The target is a DUF3293 domain-containing protein from Vibrio.

Target sequence: MAIDSDLWQAYCDPYFRFERQLMCSQFAIITAWNPKSIWLSKSDNDRNNQHLAQEVSHTCWCGVQVGNKDFTWFEESFAVQISQHEALELGRKYQQNAIYYVEGERLFLLSCLEEQSKVALGNWRSRCR

Starting minibinder sequence: VSLLEELLSQIERVYFVQWLKRRRKAAGLPDITLADIDESNLTDEQIEDIKQFKEYMRESQER

In silico complex, binder last:
Amino acid sequence: MAIDSDLWQAYCDPYFRFERQLMCSQFAIITAWNPKSIWLSKSDNDRNNQHLAQEVSHTCWCGVQVGNKDFTWFEESFAVQISQHEALELGRKYQQNAIYYVEGERLFLLSCLEEQSKVALGNWRSRCR
Amino acid sequence: VSLLEELLSQIERVYFVQWLKRRRKAAGLPDITLADIDESNLTDEQIEDIKQFKEYMRESQER
């Protein structure tokens, strides 16, 4: 099963607003908002994120908003110092189509679905607002 | 850019079709897909639907 191509293209142009600076060179960006890409109310999405926050509470993490360039649409997300493998498992658990992963200066978009697509999106800092 | 692209971001268009499908099903109307929307020539009804969808998004973000 593969991600809807319109969704994938949107995922390829993310922008980030970090709550604070995360001082590590490798981390994941994961959300529990809008599982299965189904739009939920803010209260339902925040409940889902509370569960994810509990699961990563033992890690180094911070909040980050992931959205379009103008942030007219965004999802409350977590930047988490975990392995790529662990991040994909969390993404699948919370029924996400995809997650982001940062390695040094490079940003990657990773599918949580069986096709396991991966694409490099270039420098992640240029997408920070 | 098309009028649709000016009114809705790429991700919002996916959610708009999703919302419109639910609304049409509730009204007993035939299903619709994104391909059924002429992005270059939106009808007045489609423009009104987009306005209602944007209000729905705003309200759900506030709850």

Every structure and every effect on binding described here comes from computation, not measurement.

## Round 1: Trimming position 11

The starting binder has no reliable placement on the target, so its I11, in helix 2, has no contacts to read. Is I to V at position 11 better, worse or a tie?

The prediction is a tie. Removing one carbon leaves the binder unplaced, and the starting design remains the running best.

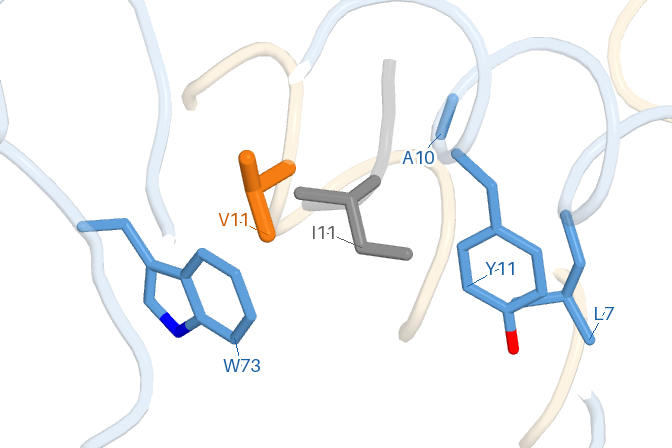
I to V at binder position 11, with the old side chain in gray, the new one in orange, and target L7, A10, Y11 and W73 in blue. In every panel, a dashed line is a polar contact in that particular model; the discussion ignores those that don't recur across predictions.

## Round 2: Three glutamines

Is the binder improved by Q to A at position 10, Q to L at 18 and Q to E at 52? These sit in a loop, helix 2 and helix 3 respectively, with no known partners.

It appears not; predicted binding is about the same. There is still no trustworthy complex, and the changes are dropped.

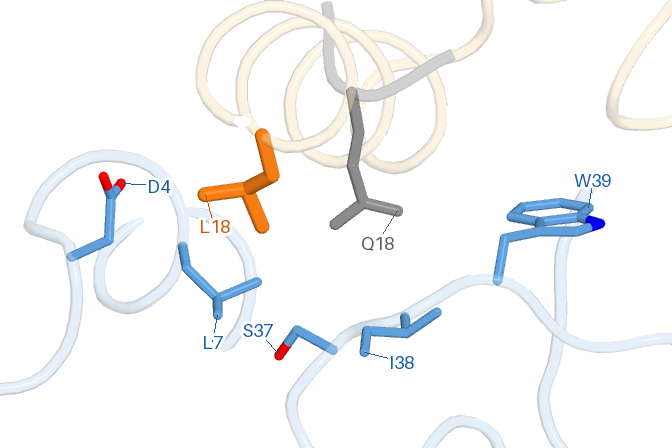
Q to L at position 18, with target D4, L7, S37, I38 and W39.

## Round 3: The start of helix 2

Would Q to E at position 10, I to N at 11 and E to Q at 12 make this still unplaced binder better?

Probably, yes, and the variant becomes the running best. It now has a defined position: binder E10 hydrogen-bonds to target N68, N11 rests on target W73, and Q12 lies against target W39. Amide side chains can lie flat on exposed tryptophan rings, which may help, though no single change can be credited.

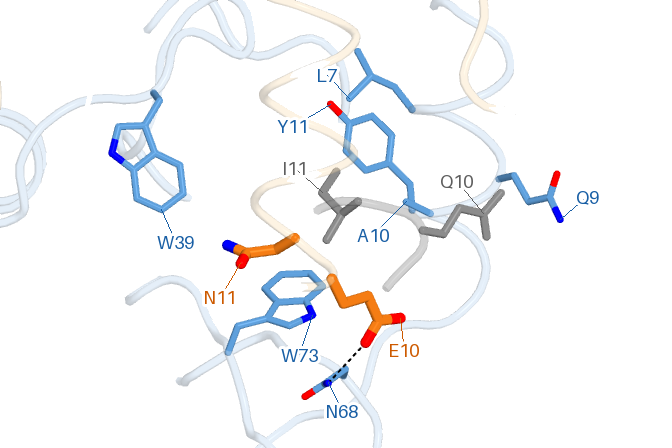
I to N at position 11 and Q to E at 10, with target residues including W39, N68 and W73.

## Round 4: One more carbon

Binder V14, in helix 2, just grazes target L7. Is binding impaired by V to I at position 14?

Not at all; it is predicted to improve, and the change stays. I14 brushes both L7 and A10 of the target, and binder R22 gains a hydrogen bond to the backbone of target S37. The larger side chain probably fits this hydrophobic patch better and helps seat the helix.

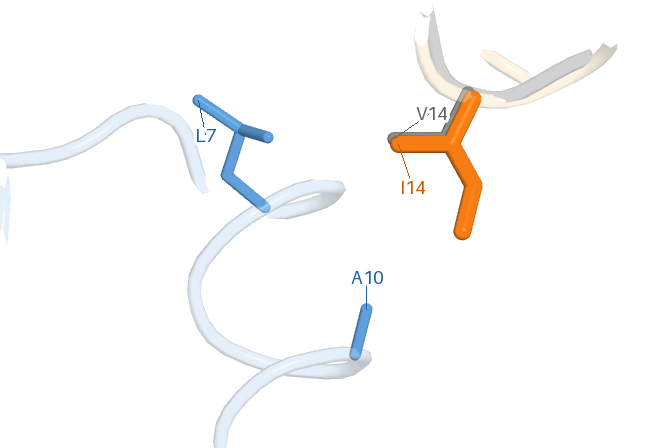
V to I at position 14, beside target L7 and A10.

## Round 5: Alanine in helix 3

Binder E48 makes no consistent contact with the target. What's the call on E to A at position 48: keep, cut or indifferent?

Indifferent; computed binding is flat. The alanine finds no partner either, and the running best keeps E48.

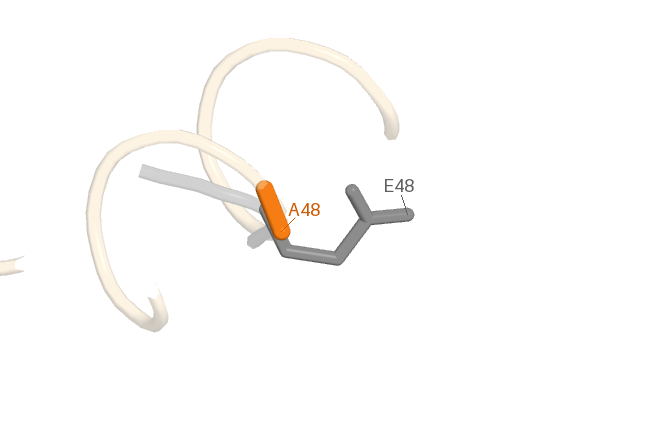
E to A at position 48, with no target residue near enough to show.

## Round 6: Positions 10, 15, 18 and 53

Here the changes are E to I at position 10, Y to E at 15, Q to N at 18 and F to L at 53. Binder E10 contacts target N68 and W73. Y15 hydrogen-bonds to target N34 and E75 while nestling against N34, S37 and W39. Binder Q18 hydrogen-bonds to target D4 and touches L7, and binder F53 skims target W39. Would this variant be preferred over the running best?

No, the running best is predicted to bind far better. The variant loses its defined placement. Removing the well-connected Y15 and putting an acid near target E75 is a plausible cause, but the other changes could contribute.

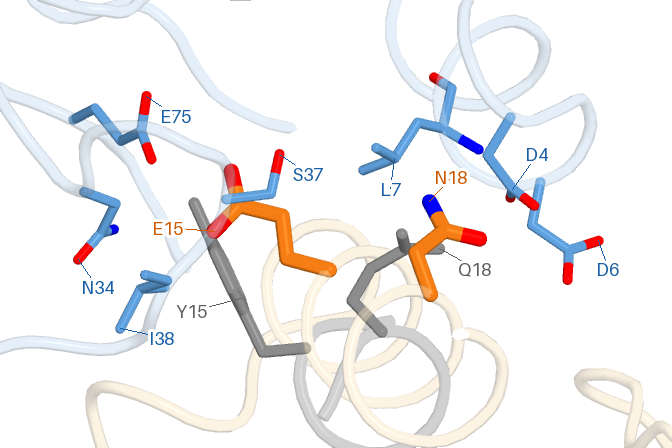
Y to E at position 15 and Q to N at 18, overlaid on the earlier design's pose, with target residues including D4, L7, N34 and E75.

## Round 7: Positions 10, 11, 22 and 34

Binder E10 bonds to target N68 and, like N11, leans on target W73. Binder R22 hydrogen-bonds to the backbone of target S37 and touches I38, while the backbone of binder L34 bonds to target D6. How do E to S at position 10, N to D at 11, R to K at 22 and L to Q at 34 rate: better, worse or a tie?

Far worse, by prediction, with no dependable complex left. Lysine keeps arginine's charge but may miss its hydrogen bond, although that effect can't be separated from the rest.

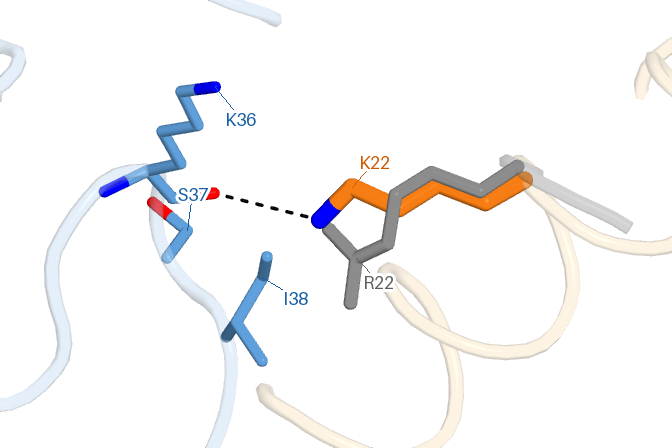
R to K at position 22, with target K36, S37 and I38.

## Round 8: Reversing a charge

Binder R22 reaches from helix 2 to target I38 and the S37 backbone. Is the binder improved by R to E at position 22 alone?

It appears not; predicted binding worsens sharply, and the binder no longer settles on the target. Arginine can donate a hydrogen bond to a backbone carbonyl, whereas glutamate cannot and would probably be repelled.

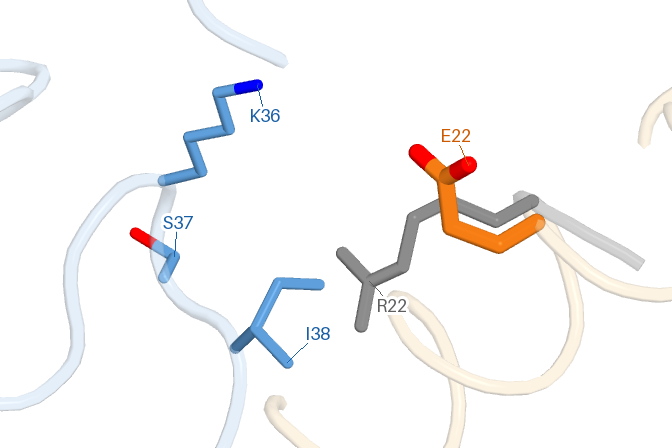
R to E at position 22, with target K36, S37 and I38.

## Round 9: Leucine at position 21

Next door, binder K21 lies against target D4 and forms a salt bridge with it. Would K to L at position 21 make the binder better?

Probably not; it looks far worse, with no reliable placement. Leucine offers an aspartate neither charge nor a hydrogen bond, which suggests that the salt bridge helps anchor helix 2.

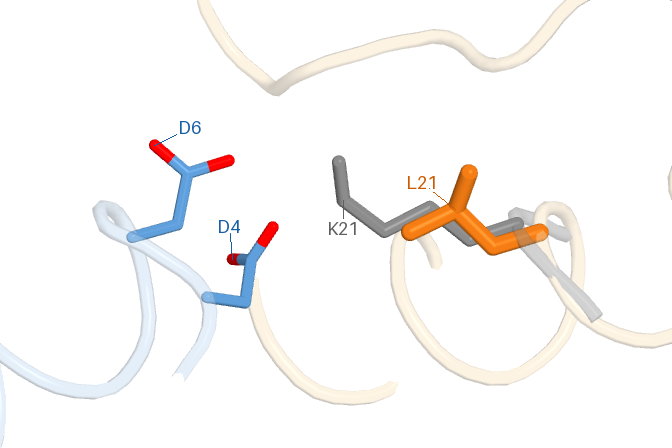
K to L at position 21, with target D4 and D6.

## Round 10: Arginine in the loop

Binder T33, in the loop after helix 2, only brushes target D6. Does T to R at position 33 impair binding?

No, modelled binding is enhanced, and R33 joins the running best. It makes just glancing contact with target S5 and D6, but binder K21 gains a salt bridge to D6. Extra positive charge likely suits this acidic stretch, though the benefit may be indirect.

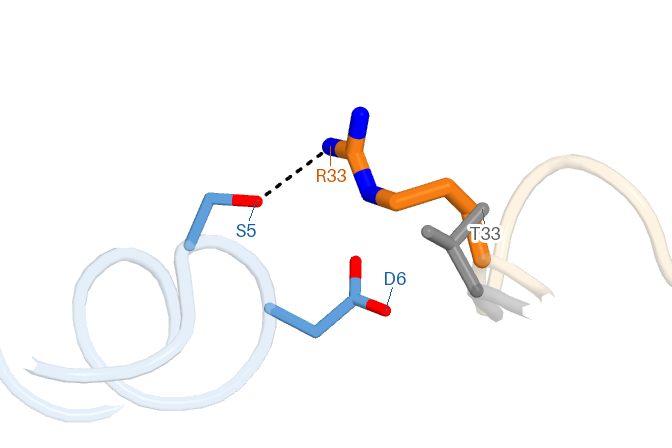
T to R at position 33, with target S5 and D6.

## Round 11: Across the three helices

Binder E5 has no regular partner, and V17 grazes target D6. In helix 3, S60 skims target W39 and S41, and Q61 skims target S41 and K42. Are E to D at position 5, V to I at 17, S to V at 60 and Q to E at 61 a keep, a cut or a matter of indifference?

A keep; predicted binding improves. Binder V60 now presses against target L40 and S41, while E61 rests on target S41 and hydrogen-bonds to the K42 backbone. Binder D5 and I17 add no contacts, and L34 loses its packing against target D6. The snugger end of helix 3 is the likeliest explanation, with valine supplying nonpolar surface and glutamate a hydrogen-bond acceptor.

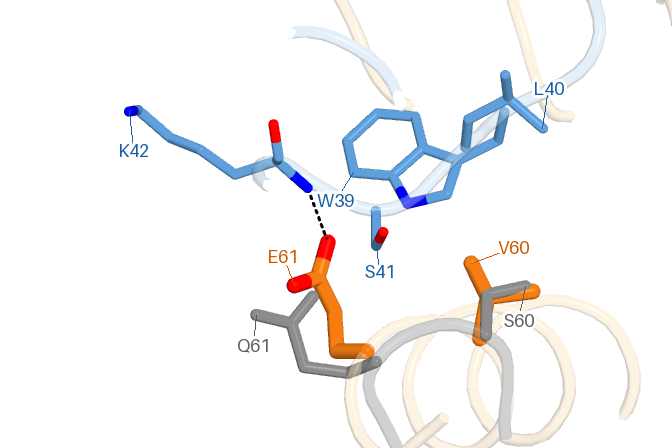
Q to E at position 61 and S to V at 60, with target W39, L40, S41 and K42.

## Round 12: Lysine, proline and glutamate

Binder L34 holds target D6 through a backbone hydrogen bond, while binder E39 and K51 have no lasting contacts. Would a variant with L to K at position 34, E to P at 39 and K to E at 51 be preferred over the running best?

Yes, it is expected to bind better, and all three carry forward. K34 keeps the backbone bond and also lies against target D6, while binder E10 regains contact with target W73. Binder P39 and E51 stay clear of the target. Lysine plausibly complements the aspartate, and proline may stiffen its loop.

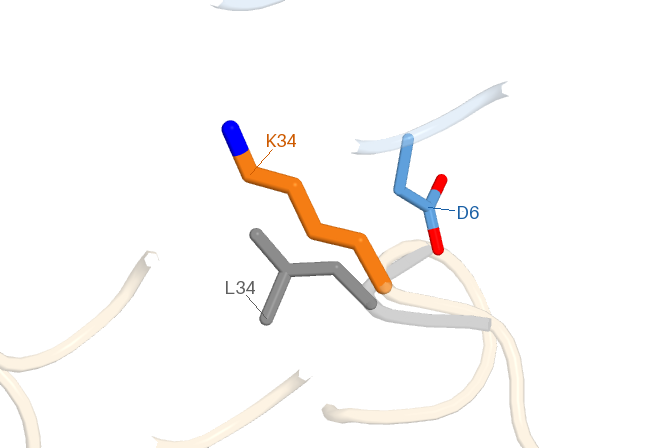
L to K at position 34, beside target D6.

## Round 13: Positions 6, 10, 11 and 18

Binder E6 sits off the interface, E10 bonds to target N68, and both E10 and N11 touch target W73. Binder Q18 bonds to target D4 and leans on L7. Are E to R at position 6, E to S at 10, N to R at 11 and Q to F at 18 better, worse or a tie?

Much worse, as computed. Binder R6 finds no partner, S10 bonds to target T72, R11 shifts to target W39, and F18 meets target D6 and L7. Binder I14 loses its packing against target A10. The new contacts apparently fail to replace those given up at target N68, W73 and A10.

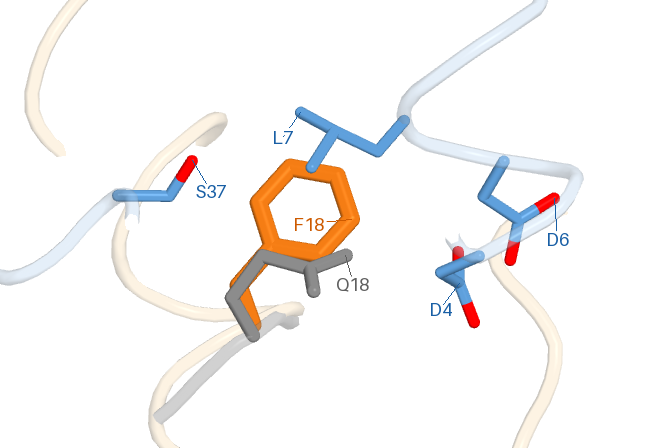
Q to F at position 18, with target D4, D6, L7 and S37.

## Round 14: Positions 11, 34 and 60

Binder N11 rests on target W73, K34 on target D6, and V60 on target L40 and S41. Is the binder improved by N to S at position 11, K to M at 34 and V to Y at 60?

It appears not; predicted binding falls steeply. S11 still meets target W73, while M34 keeps only the backbone bond. Y60 adds a hydrogen bond to target D44, and both it and binder E61 now touch target W39. However, binder Q12 loses W39, and R22 lets go of target S37 and I38. The bulky tyrosine may gain its contacts at the expense of helix 2, though it isn't tested alone.

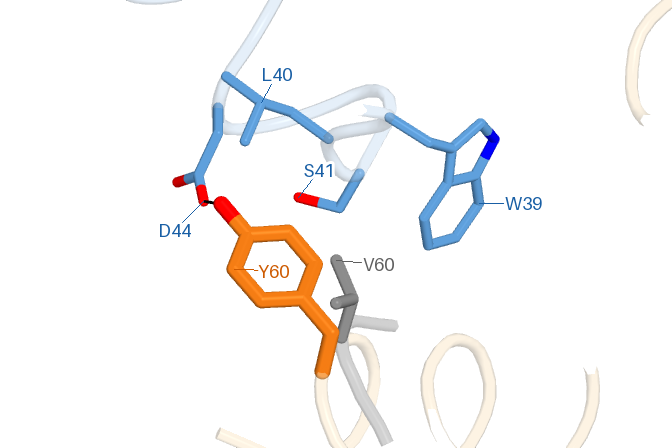
V to Y at position 60, with target W39, L40, S41 and D44.

## Round 15: Around the tryptophans

Binder N11 and M57 lie against target W73 and W39 respectively, and I17 grazes target D6. Would N to M at position 11, I to Q at 17 and M to Y at 57 make a better binder?

Probably not; it looks much worse. M11 touches both target tryptophans, Q17 still grazes D6, and Y57 stays on W39, but binder Y56 loses its packing there. Crowding around target W39 is possible, though the contacts hardly explain so large a drop.

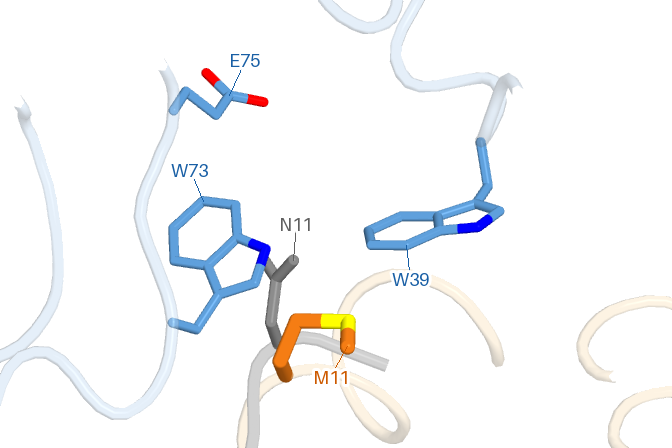
N to M at position 11, with target W39, W73 and E75.

## Round 16: Methionine at position 18

Binder Q18 hydrogen-bonds to target D4 and sits against L7. Is binding impaired by Q to M at position 18?

No, it is predicted to be preserved, and the running best keeps Q18. Methionine gives up the hydrogen bond but lies along target D4 and L7. Binder I14 gains packing against target D6 and L7, as does E10 against target N68. The added packing may offset the lost bond.

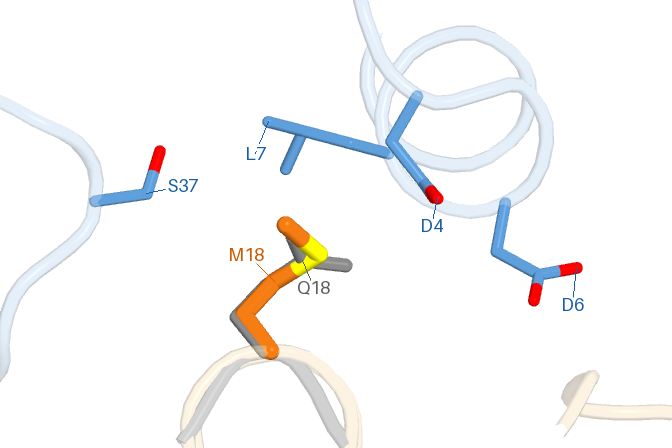
Q to M at position 18, with target D4, D6, L7 and S37.

## Round 17: Positions 10, 11 and 18

Between them, binder E10 and N11 hold target N68 and W73, while Q18 meets target D4 and L7. What's the verdict on E to K at position 10, N to Q at 11 and Q to F at 18: keep, cut or indifferent?

Cut; modelled binding is far worse. K10 only skims target N68, D70 and T72, Q11 touches target W39 and W73, and F18 rests on target D6 and L7. As in round 13, the bond to target N68 disappears and binder I14 comes off target A10. Losing E10, adding a rigid ring at 18 or replacing N11 could each be responsible.

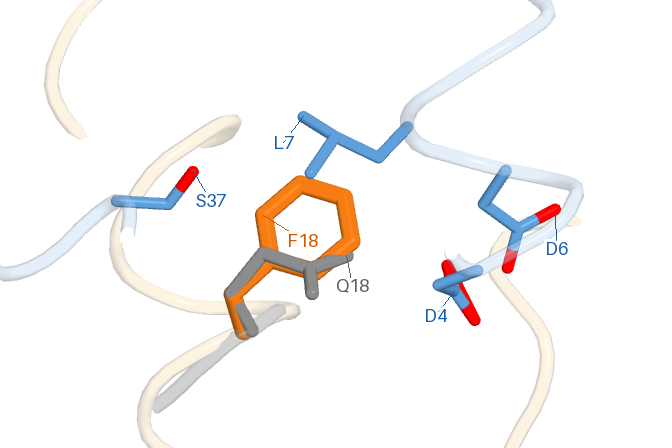
Q to F at position 18, shown with target D4, D6, L7 and S37.

## Round 18: Lysine to arginine

Binder K54, in helix 3, has no persistent target contact. Would K to R at position 54 be preferred over the running best?

No; neither is predicted to bind better. Arginine keeps the charge and likewise finds no partner, so K54 stays.

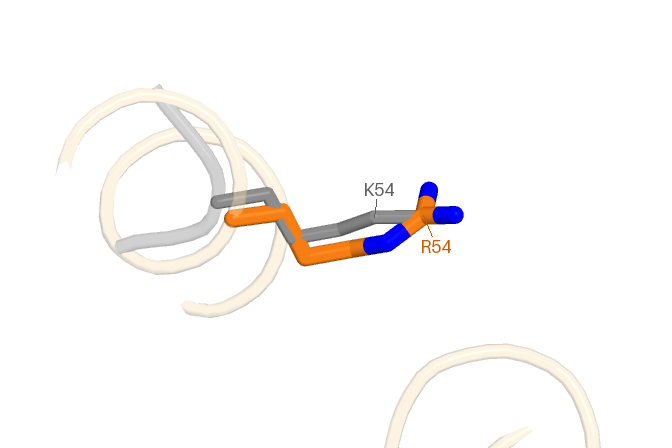
K to R at position 54, with no target residue close enough to draw.

## Round 19: Away from the interface

Binder E6, R13 and K54, one in each helix, all lack stable target contacts. Is binding impaired by E to R at position 6, R to Q at 13 and K to R at 54?

Not at all; the prediction improves, and all three are kept. None of the new side chains engages the target, but binder R63 gains a salt bridge with target D44, while K34 loses its packing against target D6. Since R54 alone ties, the other changes probably matter, through an indirect effect that their contacts don't explain.

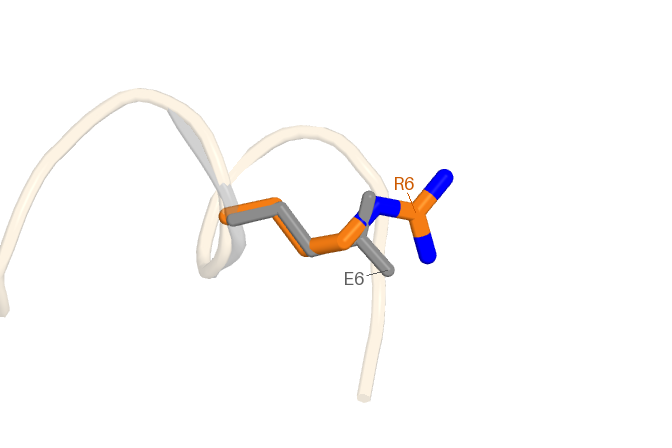
E to R at position 6, with no target residue near enough to appear.

## What this target wants

The round 19 design is the best overall, with a confidently modelled interface and far better predicted binding than the start.

Final sequence: VSLLDRLLSENQQIYFIQWLKRRRKAAGLPDIRKADIDPSNLTDEQIEDIEQFREYMREVEER

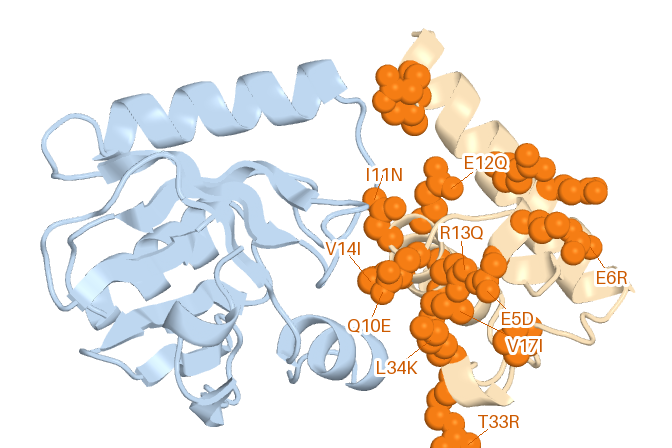
The final complex, with the target in pale blue, the binder in pale orange, and side chains that differ from the start as orange spheres.

The predictions favor an interface built on binder helix 2. Single changes give the clearest evidence, supporting isoleucine at 14 against target A10, a positive K21 for target D4 and D6, and R22 as a donor to the target's S37 backbone. Position 18, over target L7, accepts flexible glutamine or methionine. In the following loop, arginine at 33 is favored near target D6.

Grouped changes give softer support to the rest. They favor glutamate at binder position 10 for target N68, amides at 11 and 12 for target W73 and W39, tyrosine at 15 for target N34 and E75, and lysine at 34 for target D6. Toward the binder's end, Y56 and M57 cover target W39, a compact V60 meets target L40, E61 bonds to the target's K42 backbone, and R63 pairs with target D44.

The predictions argue against leucine at binder position 21 or an acid at 22. They also disfavor combinations that replace E10, N11 or Y15, or that put aromatic rings at 18, 57 or 60, even when those rings pick up contacts of their own.